# Design review: a minibinder against a Brevibacterium helix-turn-helix protein

The binder covers a largely hydrophobic surface on a helix-turn-helix protein from Brevibacterium. Phenylalanine, leucine, isoleucine and valine side chains from the target's helices line this patch, alongside a lysine and stretches of loop.

Target sequence: MTGDDDFLQAFAQRLQRLRRKTGLPQEQVAFRSGLSVSTYSQLERGRMGINIKRLPELAGALDCDIVDLFTDHHIDRSGLTDETPATRAQRLTGRLD

Starting binder, 63 residues: SDDDDDEEIAIKIIKQLVKAVKKISDKKIRKKIAENIWRYIPITINNPKIIKEARRMLKELAQ

Binder helix 1 lies along target I52, K53, P56, I66 and V67, while helix 2 covers target F7, L8, F70 and T71. All structures here are predicted, and each effect reflects a computed assessment of the interface rather than a measurement. Every variant is made from and compared with the baseline, the best design so far.

## I9K/I13L/R39W

Binder I9 rests against target K53, and I13 against target I52, K53 and P56. Binder R39 touches target F7 and hydrogen-bonds to the backbone of target G3. With these changes the modelled interface deteriorates, and the baseline stays. L13 loses target I52 and W39 loses the hydrogen bond, while K9 puts a positive charge beside target K53. Any of these could contribute.

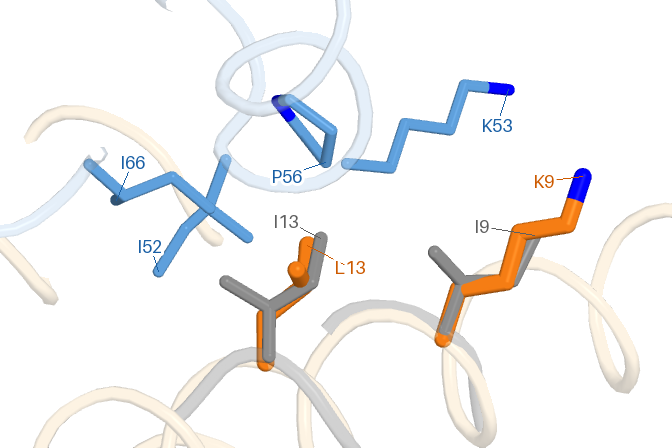
I13L and I9K near target I52, K53 and P56, with the old binder overlaid on the new pose, old side chains gray, new ones orange and target residues blue. These views use one predicted model apiece and draw its polar contacts as dashes; some don't hold up in repeat predictions, and the text doesn't count them.

## I13T

This change puts a smaller, polar residue where binder I13 meets target I52, K53 and P56. Predicted binding is essentially unchanged, so I13 stays. Threonine keeps target I52 and P56, suggesting that the K53 contact is dispensable here.

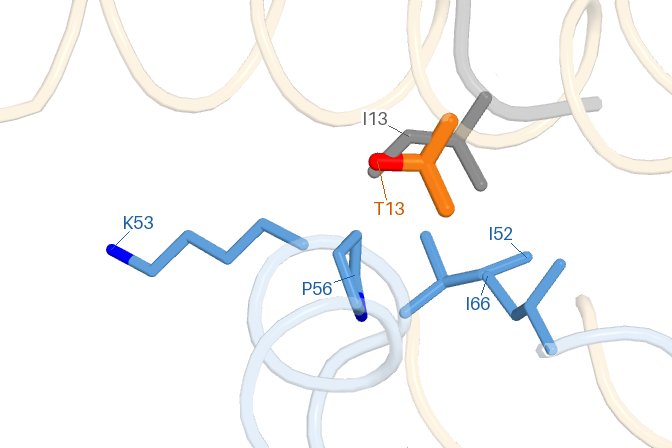
I13T with target I52, K53, P56 and I66.

## I41V

Binder I41, in helix 2, only grazes target I52. The modelled interface holds level, and the change is dropped. Valine makes the same marginal contact, so the missing methyl group probably does little.

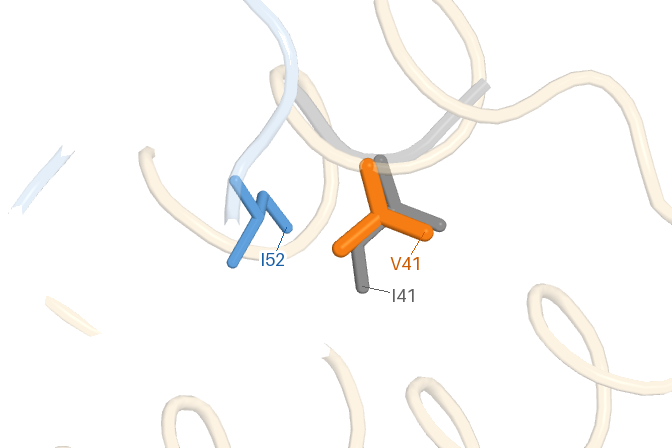
I41V beside target I52.

## I33T

In helix 2, binder I33 lies against target V67 and T71. Threonine is predicted to strengthen binding and enters the baseline. T33 touches target F70 instead, and binder T44 gains a hydrogen bond to the backbone of target I52, although some packing elsewhere is lost. The smaller side chain may let helix 2 settle more favorably.

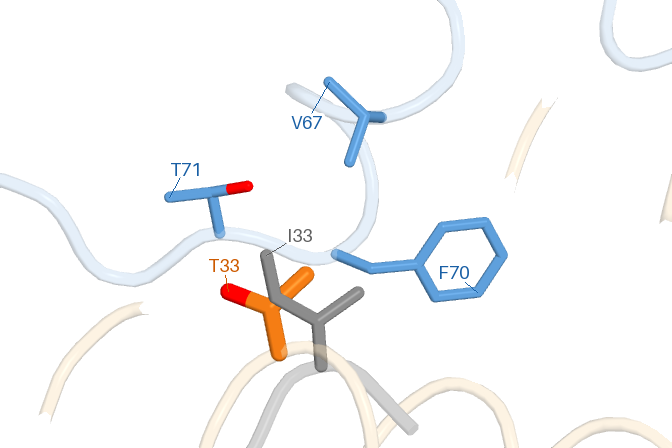
I33T among target V67, F70 and T71.

## A10Q/I14V/I29L

In helix 1, binder A10 skims target I52 and binder I14 sits against it; in helix 2, I29 just reaches target T71. The modelled interface improves, and all three changes are carried forward. Q10 hydrogen-bonds to target N51 and L29 contacts target T71 more fully, while V14 draws back from target I52. The gains plausibly outweigh that loss, but no single change can be credited.

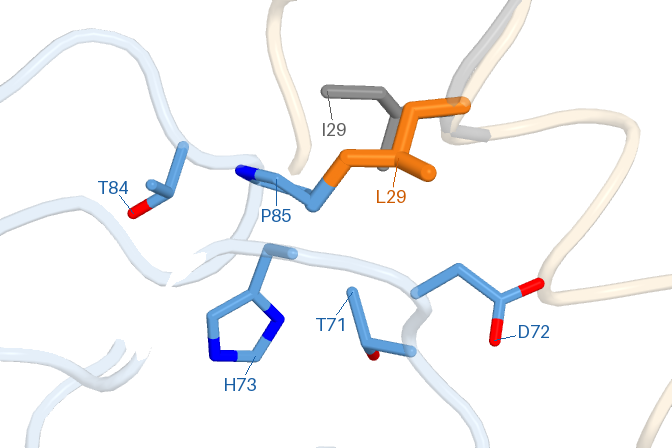
I29L near target T71, D72 and H73, with the old binder overlaid on the new pose.

## K32E

This change reverses the charge of binder K32, a helix 2 residue at the fringe of target D72. The prediction hardly moves, and K32 stays. E32 sits close to the like-charged aspartate, so charge at this edge seems to matter little.

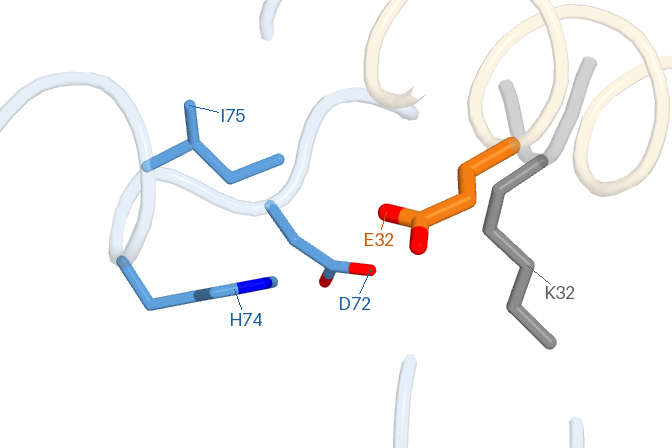
K32E near target D72, H74 and I75.

## R39V

Binder R39 contacts target F7 and hydrogen-bonds to the backbone of target G3. Valine leaves predicted binding about the same and is not adopted. It keeps the F7 contact, and binder Q10 gains one with target I52. The hydrogen bond appears expendable.

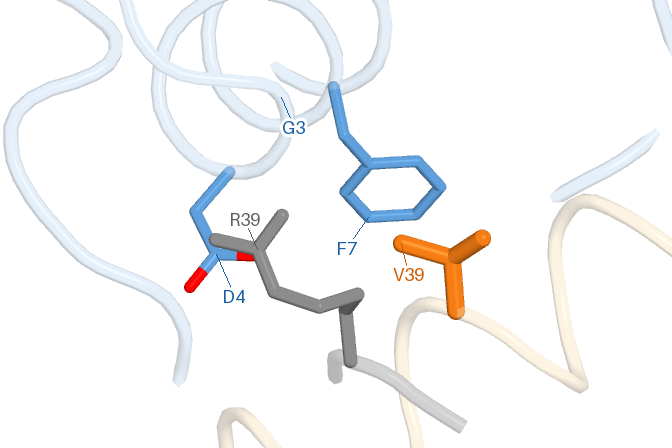
R39V with target G3, D4 and F7.

## I9D/L17I/K23Y

Along helix 1, binder I9 touches target K53, L17 spans target I66, V67 and F70, and K23 has no stable partner. The modelled interface is comparable, so the baseline stands. I17 keeps only target I66, while D9 and Y23 graze target K53 and T93 respectively. The binder shifts, and new hydrogen bonds from its T44 to the target backbone at I50 and I52 may offset the losses.

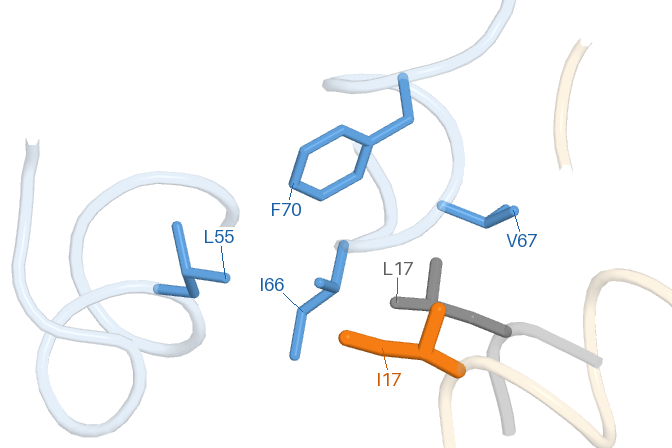
L17I among target L55, I66, V67 and F70.

## Y40K

Binder Y40, in helix 2, nestles among target F7, F11, I52 and F70 and hydrogen-bonds to the backbone of target I50. Lysine is predicted to weaken binding greatly and is discarded. K40 retains only target F7, the binder shifts, and its L29, T33 and N36 lose contacts. A flexible, charged chain probably cannot replace a broad ring in this hydrophobic cluster.

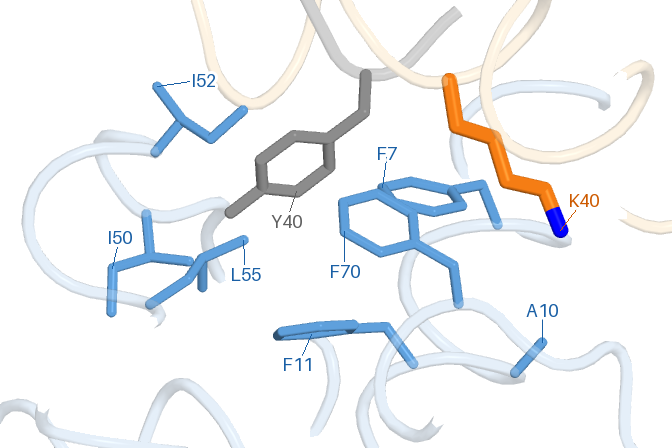
Y40K with target F7, F11, I50, I52 and F70.

## D6E

Binder D6, in helix 1, forms a salt bridge with target K53 and a hydrogen bond with target N51. Lengthening it has no appreciable predicted effect, and D6 remains. Glutamate preserves both interactions, which suggests that either acid serves.

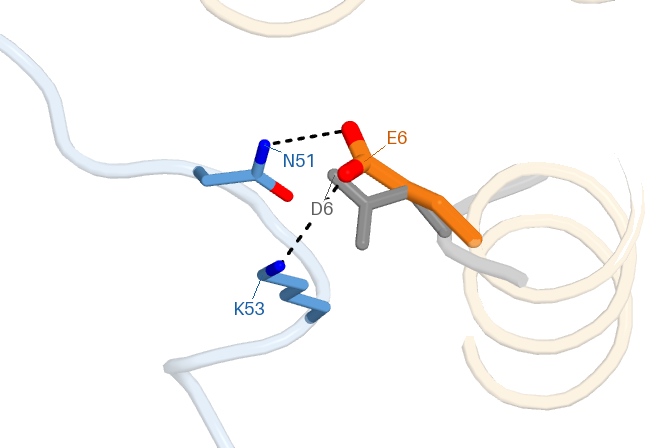
D6E beside target N51 and K53.

## I41P

Proline replaces binder I41, which lightly brushes target I52. The modelled interface deteriorates, and the variant is set aside. P41 meets target L8 in a shifted pose, where binder N36 and Y40 both lose target F7. Since valine is tolerated here, the likely cause is proline distorting helix 2, as it has no backbone NH for a helical hydrogen bond.

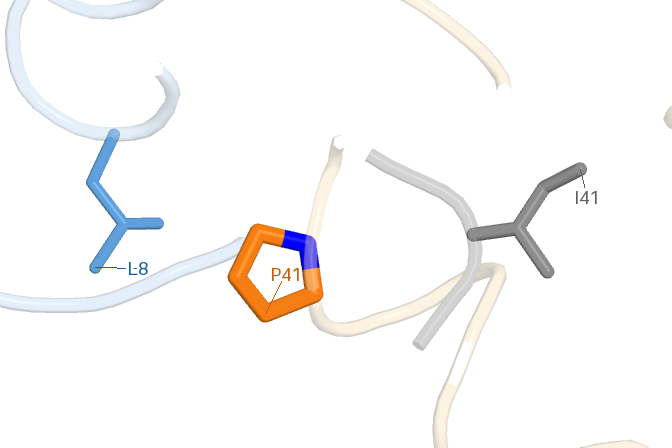
I41P near target L8, with the old binder overlaid on the new pose.

## T44M

At the end of helix 2, binder T44 touches target loop residues G49 and I50. Methionine is predicted to strengthen binding, making this the new baseline. M44 reaches target I52, L55 and F70, and its backbone hydrogen-bonds to that of I52. The long nonpolar chain probably fills the hydrophobic patch better, outweighing the hydrogen bonds lost by binder Q10 and R39.

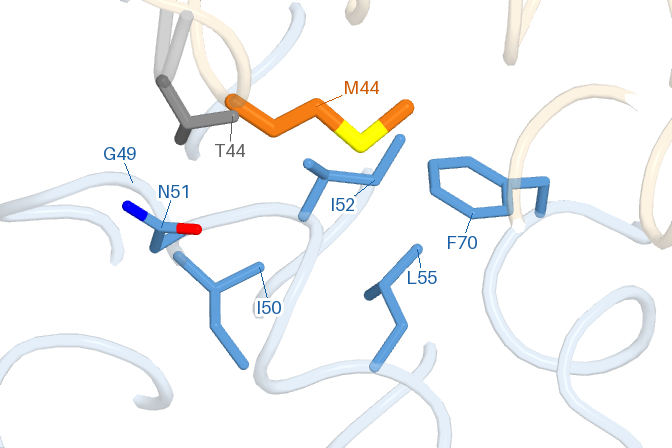
T44M with target G49, I50, I52, L55 and F70.

## T33I

Binder T33 now contacts target F70 and T71, and this change restores the original isoleucine. The modelled interface deteriorates, so T33 stays. I33 misses target F70, binder L17 loses target V67, and binder L29 loses target T71. This agrees with the earlier inference that extra bulk here hinders the seating of helix 2.

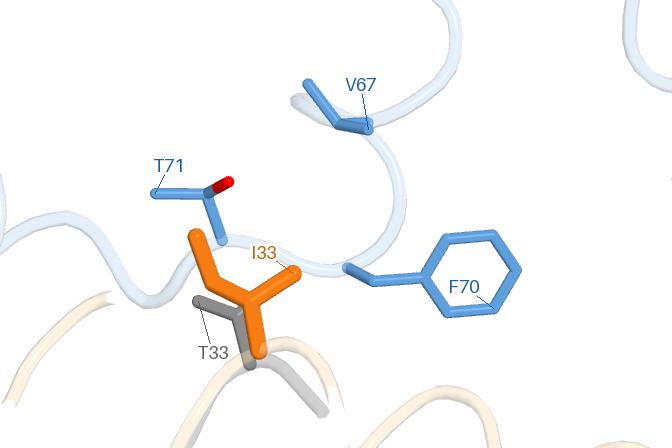
T33I among target V67, F70 and T71.

## A20S

Binder A20, in helix 1, sits against target V67. Adding a hydroxyl leaves the modelled interface much as it is, and alanine is kept. Serine holds the same contact, presumably because it is nearly as small.

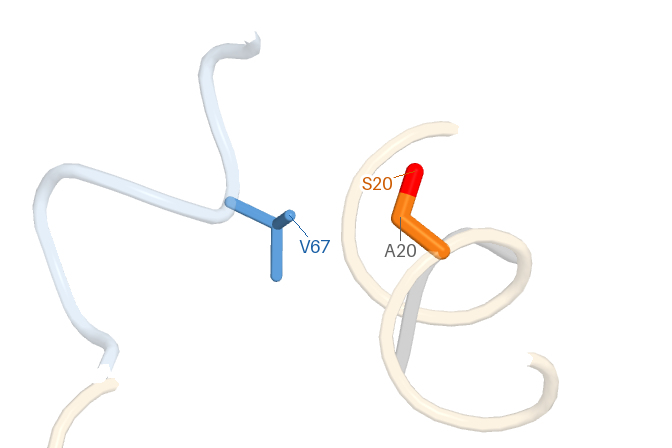
A20S beside target V67.

## S25P

Binder S25 lies in the loop between the helices, without a lasting target contact. Predicted binding is level, and the baseline is unchanged. Proline finds no partner either, and the loop apparently accommodates its rigidity.

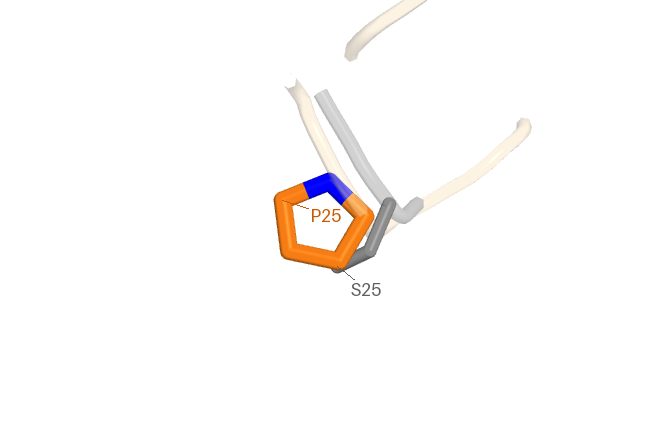
S25P, with no target residue near enough to draw.

## Q16L

From helix 1, binder Q16 makes glancing contact with target I66. Leucine makes little difference to the prediction and is not retained. It remains marginal to I66, probably too peripheral for added hydrophobicity to help, and binder L17 loses target V67.

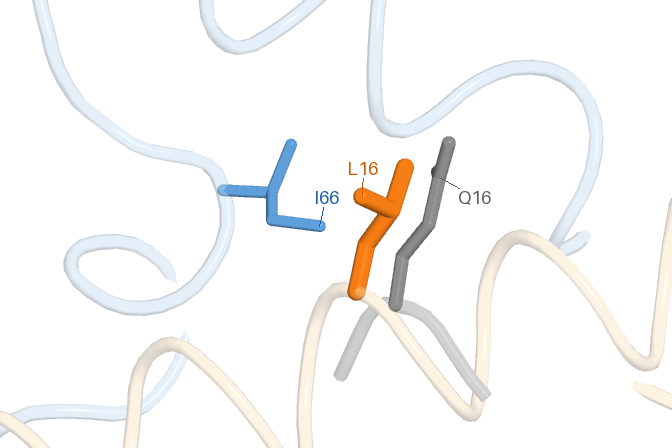
Q16L near target I66.

## I9A/I13T/S25P

Binder I9 touches target K53, I13 touches target I52, K53 and P56, and S25 has no steady partner. Together the changes are predicted to weaken binding, and none is kept. A9 still meets target K53 but T13 does not; binder L17 loses target V67, and binder M44 loses target L55. I13T alone is neutral on an earlier baseline, as is S25P on this one. Trimming adjacent turns of helix 1 may remove too much support, though I9A is never isolated.

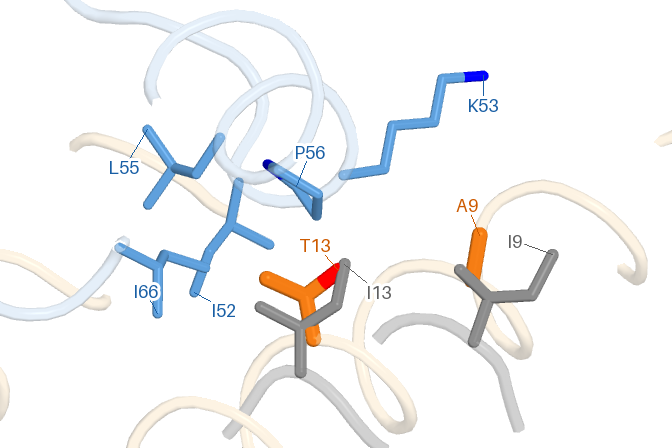
I13T and I9A with target I52, K53, L55, P56 and I66.

## The resulting design

The best design carries A10Q/I14V/I29L/I33T/T44M. Its modelled interface is far better than the starting one and is predicted with confidence.

Final sequence: SDDDDDEEIQIKIVKQLVKAVKKISDKKLRKKTAENIWRYIPIMINNPKIIKEARRMLKELAQ

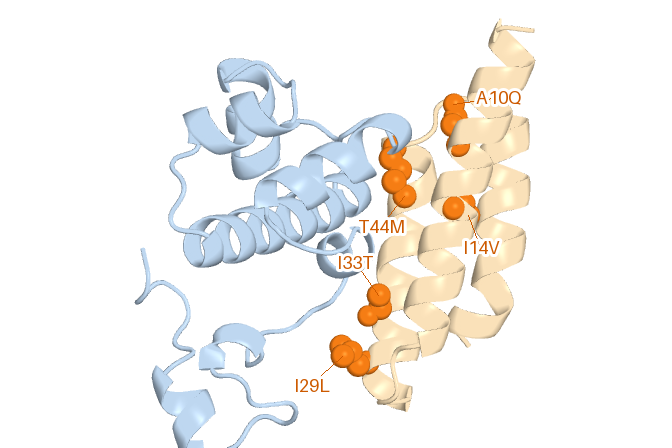
The final complex, with the target pale blue, the binder pale orange and side chains that differ from the start as orange spheres.

## What this target wants

The predictions favor large hydrophobic side chains at the end of binder helix 2: an aromatic Y40 against target F7, L8, F11 and F70, and a long M44 reaching target I52, L55 and F70. At binder position 33 they prefer threonine to isoleucine. Q10, V14 and L29 are supported only as a set.

On helix 1, the favored design has an acid at position 6 for target K53, and aliphatic residues at 9, 13 and 17 covering target I52, K53, P56, I66 and V67. The single changes tried at binder positions 16, 20, 25, 32 and 39 offer no predicted gain. The models argue against lysine at binder position 40, proline at 41 and, more tentatively, shrinking 9 and 13 together.